# Varying a minibinder against a Fibrobacter HPt domain protein

The target was an HPt domain-containing protein from Fibrobacter. Its binding site was a mostly helical surface that mixed charged side chains, notably arginines, with polar and hydrophobic ones.

Target sequence: MTLSEFYSSLGESLDAVLERLRMESRVAKYLGLFLNDPSFSELKAAFAANDAKTAFRAAHTLKGVAANLGLNKLSASSSELTEDLRPEAFTANSQALLEKVEADYVAAVAGIKQLN

Starting sequence of the 94-residue binder: GRKRYTHKEIIRILKRAVKYFKRGAKEAKRKGEKAKAARFTRAKALSTQLLADMKEDHAAGIKKPTDNDQEMLYWIIHMLKRDSPKKDVDAIVN

Structure prediction before any mutation:
Amino acid sequence: MTLSEFYSSLGESLDAVLERLRMESRVAKYLGLFLNDPSFSELKAAFAANDAKTAFRAAHTLKGVAANLGLNKLSASSSELTEDLRPEAFTANSQALLEKVEADYVAAVAGIKQLN
Amino acid sequence: GRKRYTHKEIIRILKRAVKYFKRGAKEAKRKGEKAKAARFTRAKALSTQLLADMKEDHAAGIKKPTDNDQEMLYWIIHMLKRDSPKKDVDAIVN
Repeated sequence: MTLSEFYSSLGESLDAVLERLRMESRVAKYLGLFLNDPSFSELKAAFAANDAKTAFRAAHTLKGVAANLGLNKLSASSSELTEDLRPEAFTANSQALLEKVEADYVAAVAGIKQLN
Repeated sequence: GRKRYTHKEIIRILKRAVKYFKRGAKEAKRKGEKAKAARFTRAKALSTQLLADMKEDHAAGIKKPTDNDQEMLYWIIHMLKRDSPKKDVDAIVN
């Protein structure tokens, strides 16, 4: 799967990402670094530990990393969870918002792994 | 708005940040602080890659950072602030 096919499969634009990162080789490198980014695993662990402060920080970091890579769907779902967690307390909506982030994260990671 | 950094300022900050995150990851591992070590290792990796890109651009005569270069630097500074005292953050950024 090409970089263009990857971004299109997520409803995103490679051209928009290239304006920011200038080169496909840089995009590929940053996507590779994203596979090893601990933000999502930290976010899940924080939910399991009932640690809203750590969950907020992890969601906020994931939002920023996703935005820089043009993973705008994931950045948006991460942003929504970030705002829910900003008071550093879980709400009735927090779990559903985490599931939305997870769905977007899993889709992005599955696509990156298909780039070879 | 936020301060916009020059190309040279970004390179200077990133050189300092890479060294700081490297030392911080090492210290966190030594203390058994696994989550902090992972965060510093991530921050080091991102800072290292942005620094390489900025140096490559400078060598090619590209001396104006893009909006994305600024946003990536802002997120690196954010990661620094999460786990570091203000004094260390100020020493790296200024």

All structures and effects on binding described here were computed rather than measured. The binder met the target through its second and third helices. Each variant was compared with its parent sequence, the best design up to that point.

## Gln49 to Asn and Arg82 to Lys

For Gln49 to Asn with Arg82 to Lys, the predicted outcome was essentially unchanged affinity. Binder Asn49 still lay against target Lys29, Tyr30 and Leu33 and added hydrogen bonds, while Lys82 kept the salt bridge to target Glu42. Neither conservative mutation was retained.

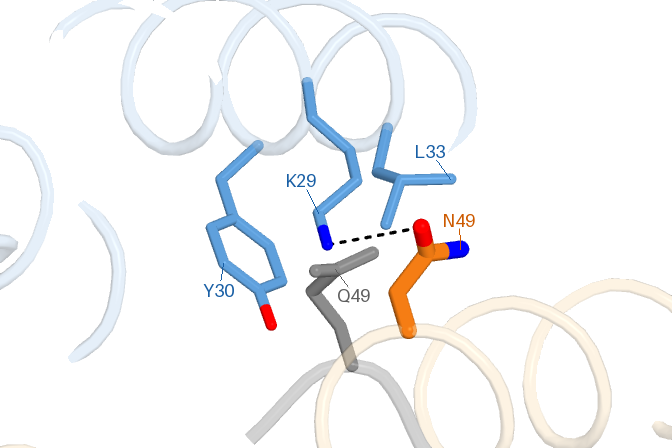
Binder Gln49 (gray) to Asn (orange), with target Lys29, Tyr30 and Leu33 in blue. Each close-up shows one of several predicted models, with close polar atoms joined by dashes; the description keeps to bonds found in a majority of the models.

## Arg82 to Ala

Introduced into the parent sequence, Arg82 to Ala produced no net change in predicted binding. Truncation removed the salt bridge to target Glu42 and most contact with target Arg57, suggesting that these contributed little. The parent was kept.

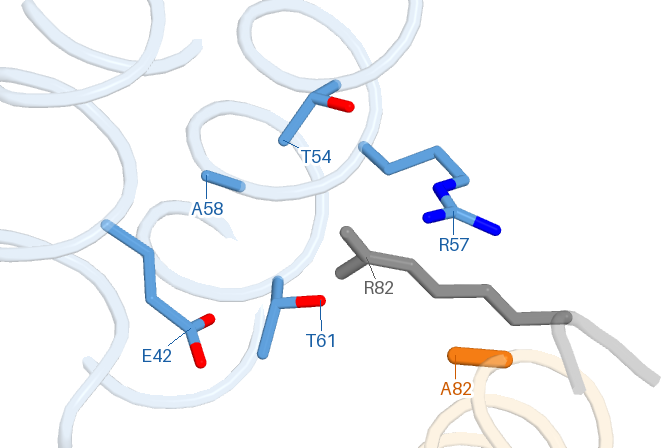
Binder Arg82 to Ala, with target Glu42, Thr54, Arg57, Ala58 and Thr61.

## Asp57 to Tyr

Asp57 to Tyr was predicted to make a far poorer binder. The aspartate had formed salt bridges with target Arg22 and Arg26, and the variant could not be placed reliably on the target. A bulky, neutral ring probably suited these arginines poorly. Asp57 stayed.

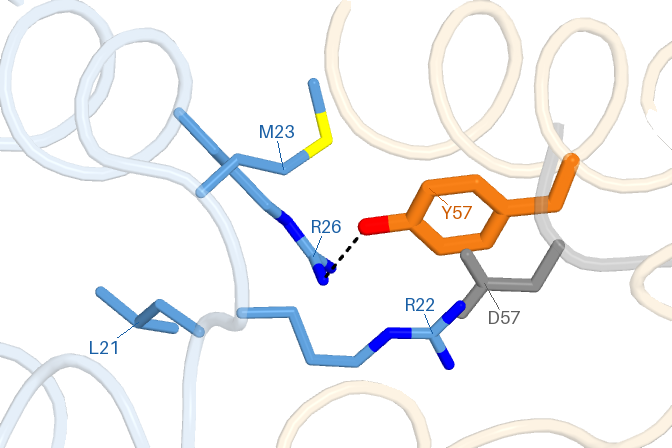
Binder Asp57 to Tyr, with target Leu21, Arg22, Met23 and Arg26.

## Asp53 to Trp

With Asp53 changed to Trp, the binder was expected to bind about as before. The aspartate had made a salt bridge to target Arg26 and a hydrogen bond to target Tyr30. Tryptophan instead rested against both residues and Lys29, so broader packing may have offset the lost polar bonds. It was not adopted.

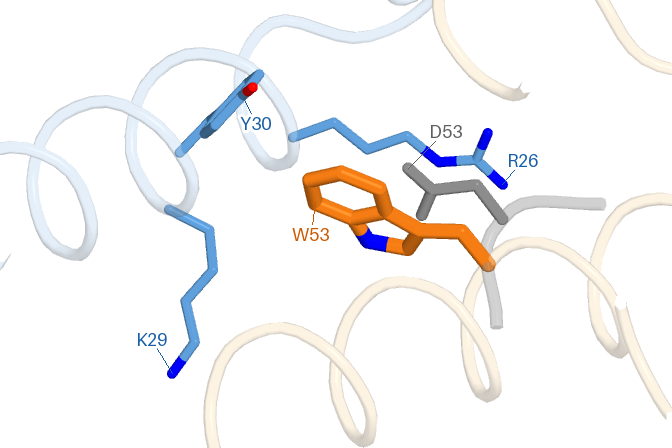
Binder Asp53 to Trp, with target Arg26, Lys29 and Tyr30.

## Gln49 to Arg and Asp53 to Leu

For Gln49 to Arg with Asp53 to Leu, the prediction was a large loss of affinity. No dependable model of the complex emerged, and the pair was discarded. Adding a positive charge and removing a negative one near target Arg26 and Lys29 was plausibly unfavorable, although the two effects could not be separated.

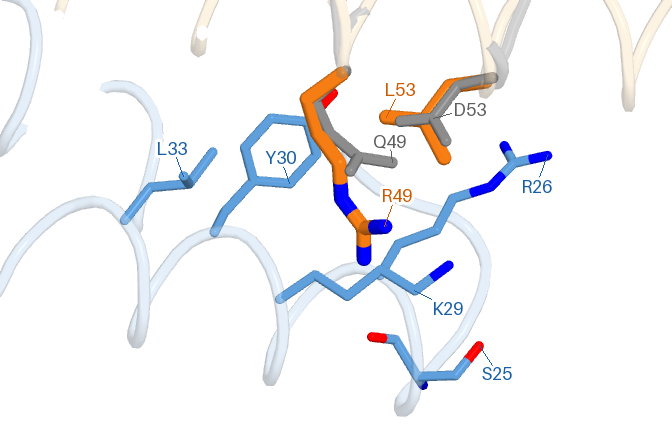
Binder Gln49 to Arg and Asp53 to Leu, overlaid on the parent's pose, with target Ser25, Arg26, Lys29, Tyr30 and Leu33.

## Ile62 to Ala

Placed in the parent sequence, Ile62 to Ala produced a gain in predicted binding. This binder loop residue had only grazed target Arg22, and alanine made no consistent contact, so the contacts did not explain the gain. The variant became the parent sequence.

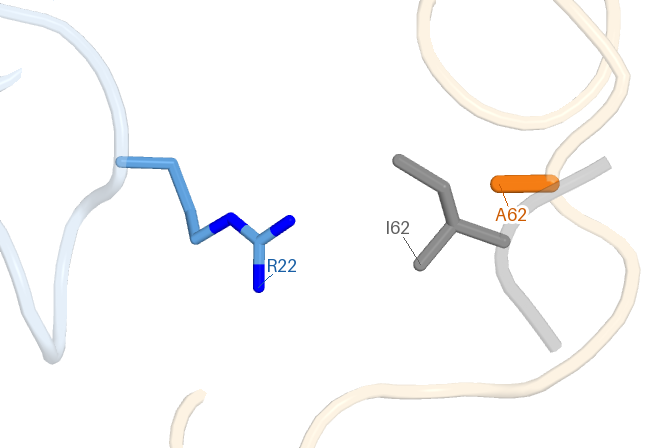
Binder Ile62 to Ala, with target Arg22.

## Arg42 to Phe and Glu71 to Asp

Arg42 to Phe with Glu71 to Asp was predicted to make a far better binder. In the second helix, Arg42 had formed a salt bridge with target Asp37 and touched Pro38. Phenylalanine still lay against both and also reached target Leu33, Asn36 and Val65, a partly hydrophobic patch suited to an aromatic ring.

In the third helix, binder Asp71 formed a salt bridge with target Arg20, whereas the longer glutamate had lacked a stable partner. Either mutation or both could have supplied the gain, and both were carried forward.

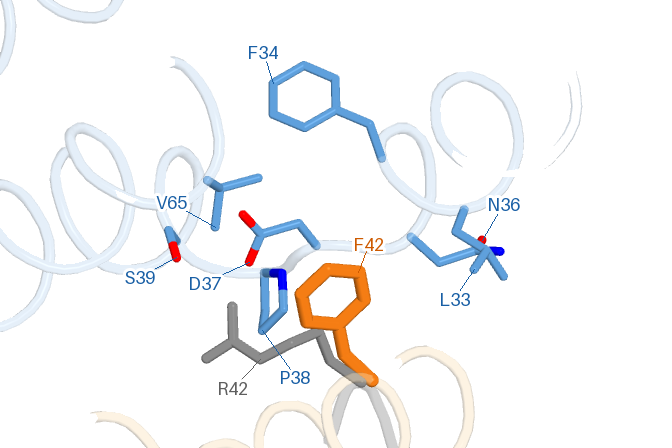
Binder Arg42 to Phe, with target Leu33, Asn36, Asp37, Pro38, Val65 and their neighbors.

## Phe42 to Tyr and Asp53 to Glu

With Phe42 changed to Tyr and Asp53 to Glu, the binder was expected to bind much more loosely. Tyrosine hydrogen-bonded to target Asp37 but lost contact with Val65, while glutamate lost the salt bridge to target Arg26 despite keeping its charge. The added hydroxyl, the longer acid or both may have spoiled the fit. Neither was kept.

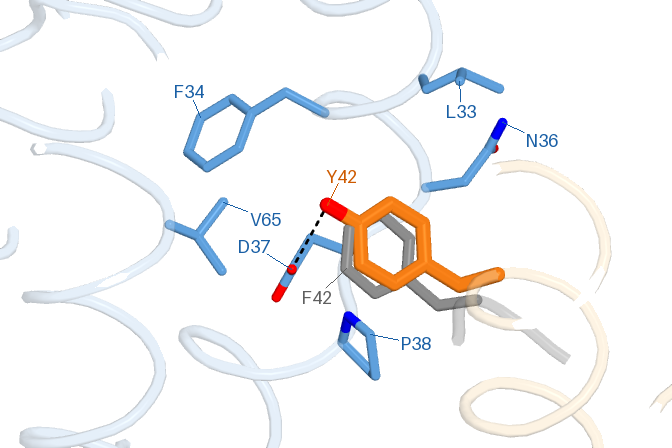
Binder Phe42 to Tyr, with target Leu33, Phe34, Asn36, Asp37, Pro38 and Val65.

## Asn68 to Gly and His78 to Asp

For binder Asn68 to Gly with His78 to Asp, the predicted outcome was higher affinity. Both third-helix mutations removed contacts: glycine gave up hydrogen bonds to target Arg20, and aspartate no longer rested on target His60. Binder Thr66 gained a hydrogen bond to the Arg20 backbone, at best a partial explanation. Both mutations entered the parent sequence.

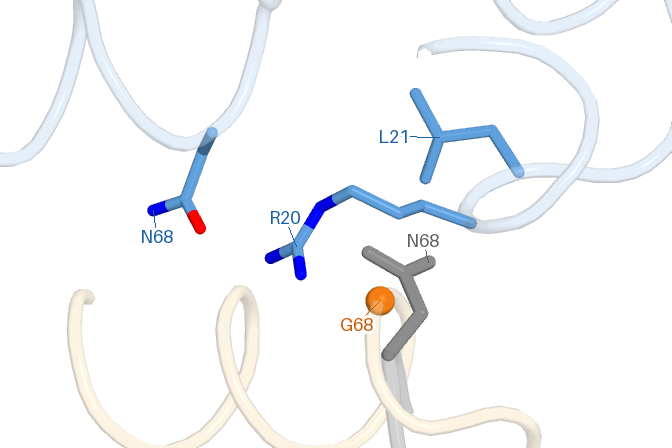
Binder Asn68 to Gly, with target Arg20, Leu21 and Asn68.

## Ala35 to Ile and Asp53 to Leu

Introduced together, Ala35 to Ile and Asp53 to Leu produced a large loss in predicted binding. Isoleucine made fuller contact with target Glu42, but leucine could form neither the salt bridge to target Arg26 nor the hydrogen bond to Tyr30. Unlike tryptophan, it offered no wider packing in return, which may have contributed to the loss. The parent stood.

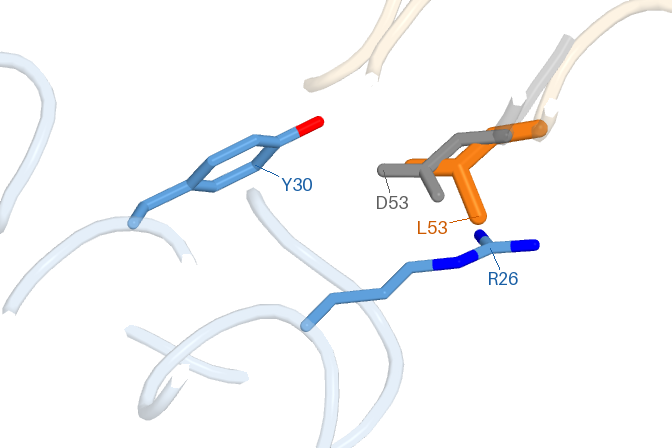
Binder Asp53 to Leu, with target Arg26 and Tyr30.

## Gly68 to Asp and Arg82 to Tyr

Gly68 to Asp with Arg82 to Tyr was predicted to make a poorer binder. Aspartate gained a salt bridge to target Arg20, while tyrosine lost arginine's bonds to target Glu42 and Thr61. Because alanine had been tolerated at position 82, those lost bonds were an unlikely sole cause. The ring's bulk or the replacement of glycine may have mattered, and the pair was dropped.

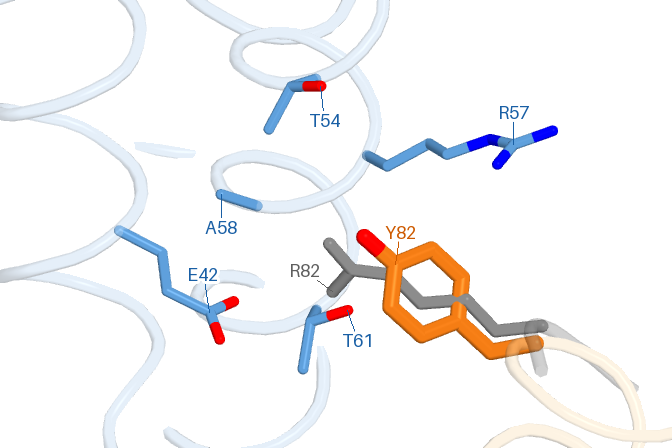
Binder Arg82 to Tyr, with target Glu42, Thr54, Arg57, Ala58 and Thr61.

## Leu50 to Met and Trp75 to Thr

Once Leu50 became Met and Trp75 became Thr, the binder was expected to bind more tightly. Leucine had only brushed target Tyr30, whereas Met50 made a backbone hydrogen bond with it. Threonine exchanged tryptophan's packing against target Val65 for a hydrogen bond to target Asn68, and binder Phe42 regained contact with Val65. The smaller residue may have let the helices settle differently, but neither mutation was tested alone. Both joined the parent sequence.

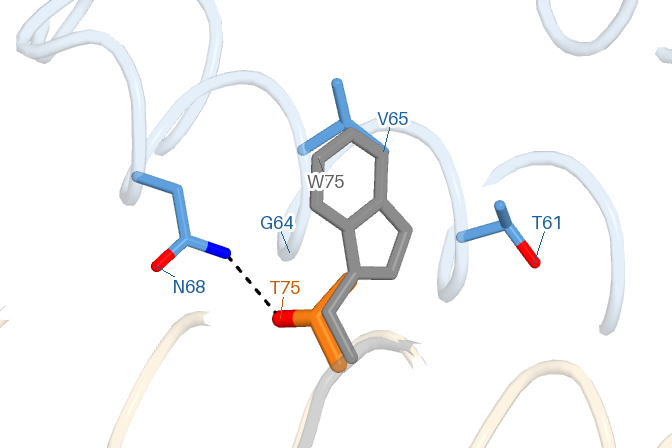
Binder Trp75 to Thr, with target Thr61, Gly64, Val65 and Asn68.

## Asp78 to Ser

For Asp78 to Ser, predicted affinity stayed about level. Both side chains scarcely reached target His60, consistent with a peripheral position. Asp78 remained.

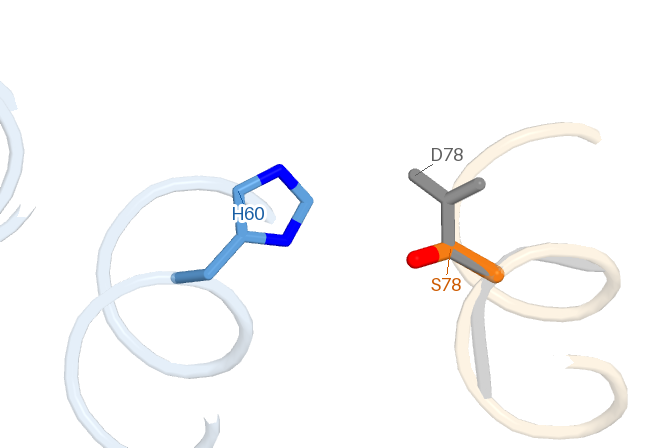
Binder Asp78 to Ser, with target His60.

## Glu56 to His and Asp69 to Glu

In the parent sequence, Glu56 to His with Asp69 to Glu produced no net change in modelled binding. Histidine lost the salt bridge to target Arg26, while binder Glu69 reached far enough to pair with target Arg22 and Arg26. One acid may have compensated for the other. Neither mutation was retained.

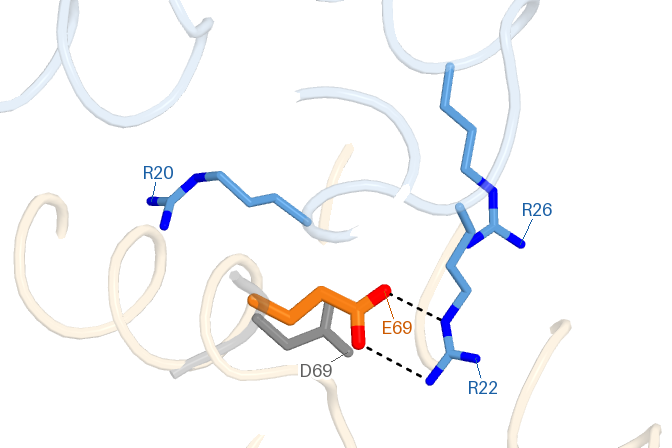
Binder Asp69 to Glu, with target Arg20, Arg22 and Arg26.

## Ala35 to Lys and Arg82 to Ala

Ala35 to Lys with Arg82 to Ala was predicted to leave binding much the same. Lysine only skimmed target Glu42 and Ala45. Alanine lost the bonds to target Glu42 and Thr61 but still touched Arg57, again suggesting that binder Arg82 was dispensable. The parent was unchanged.

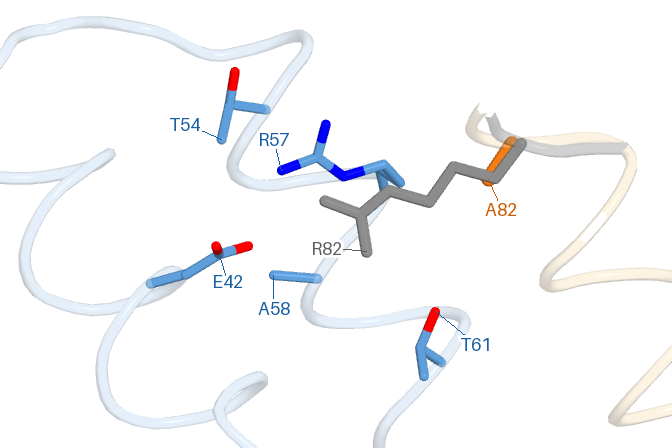
Binder Arg82 to Ala, with target Glu42, Thr54, Arg57, Ala58 and Thr61.

## Asp71 to Asn and Met72 to Arg

With Asp71 changed to Asn and Met72 to Arg, the binder was expected to hold the target about as before. Asparagine lost the salt bridge to target Arg20. Arginine gave up methionine's contact with target Tyr30 but met Leu21 and hydrogen-bonded to the Arg20 backbone, possibly balancing the losses. The pair was not adopted.

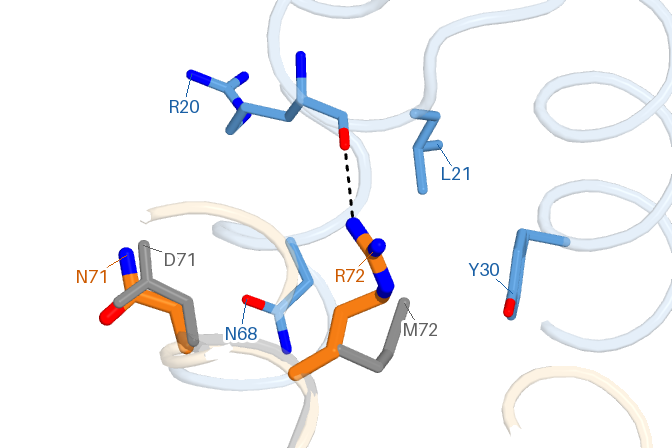
Binder Asp71 to Asn and Met72 to Arg, with target Arg20, Leu21, Tyr30 and Asn68.

## The resulting sequence

The best design combined Arg42 to Phe, Leu50 to Met, Ile62 to Ala, Asn68 to Gly, Glu71 to Asp, Trp75 to Thr and His78 to Asp. It was predicted to bind far better than the starting sequence, through a confidently modelled interface.

Final sequence: GRKRYTHKEIIRILKRAVKYFKRGAKEAKRKGEKAKAARFTFAKALSTQMLADMKEDHAAGAKKPTDGDQDMLYTIIDMLKRDSPKKDVDAIVN

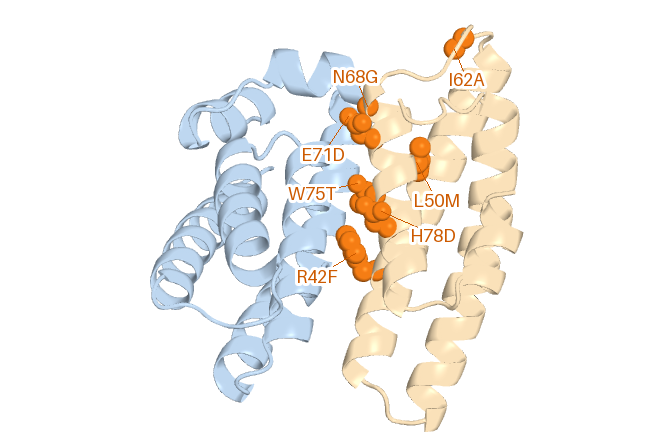
The whole final complex, with the target pale blue, the binder pale orange and side chains that differ from the start as orange spheres.

## What this target wants from a binder

The predictions favored acidic side chains facing target Arg20, Arg22 and Arg26, supplied by binder Asp53, Glu56, Asp57 and Asp71. The evidence was clearest for Asp57. Position 53 also tolerated tryptophan, and the acids at 56 and 71 were replaceable alongside mutations that added nearby contacts.

Packing centered on binder Phe42 against target Leu33, Pro38 and Val65, with binder Leu46, Gln49 and Met72 around target Tyr30. The favored designs also carried Met50 and small residues at binder positions 62, 68 and 75, although only Ala62 was tested alone. The salt bridge from binder Arg82 appeared optional.

The predictions argued against tyrosine at binder position 57 and, from paired mutations only, against leucine at 53, Tyr42 with Glu53, and Asp68 with Tyr82. Overall, they favored well-placed acids beside the target's arginines and a nonpolar ring on its hydrophobic patch over simply adding contacts.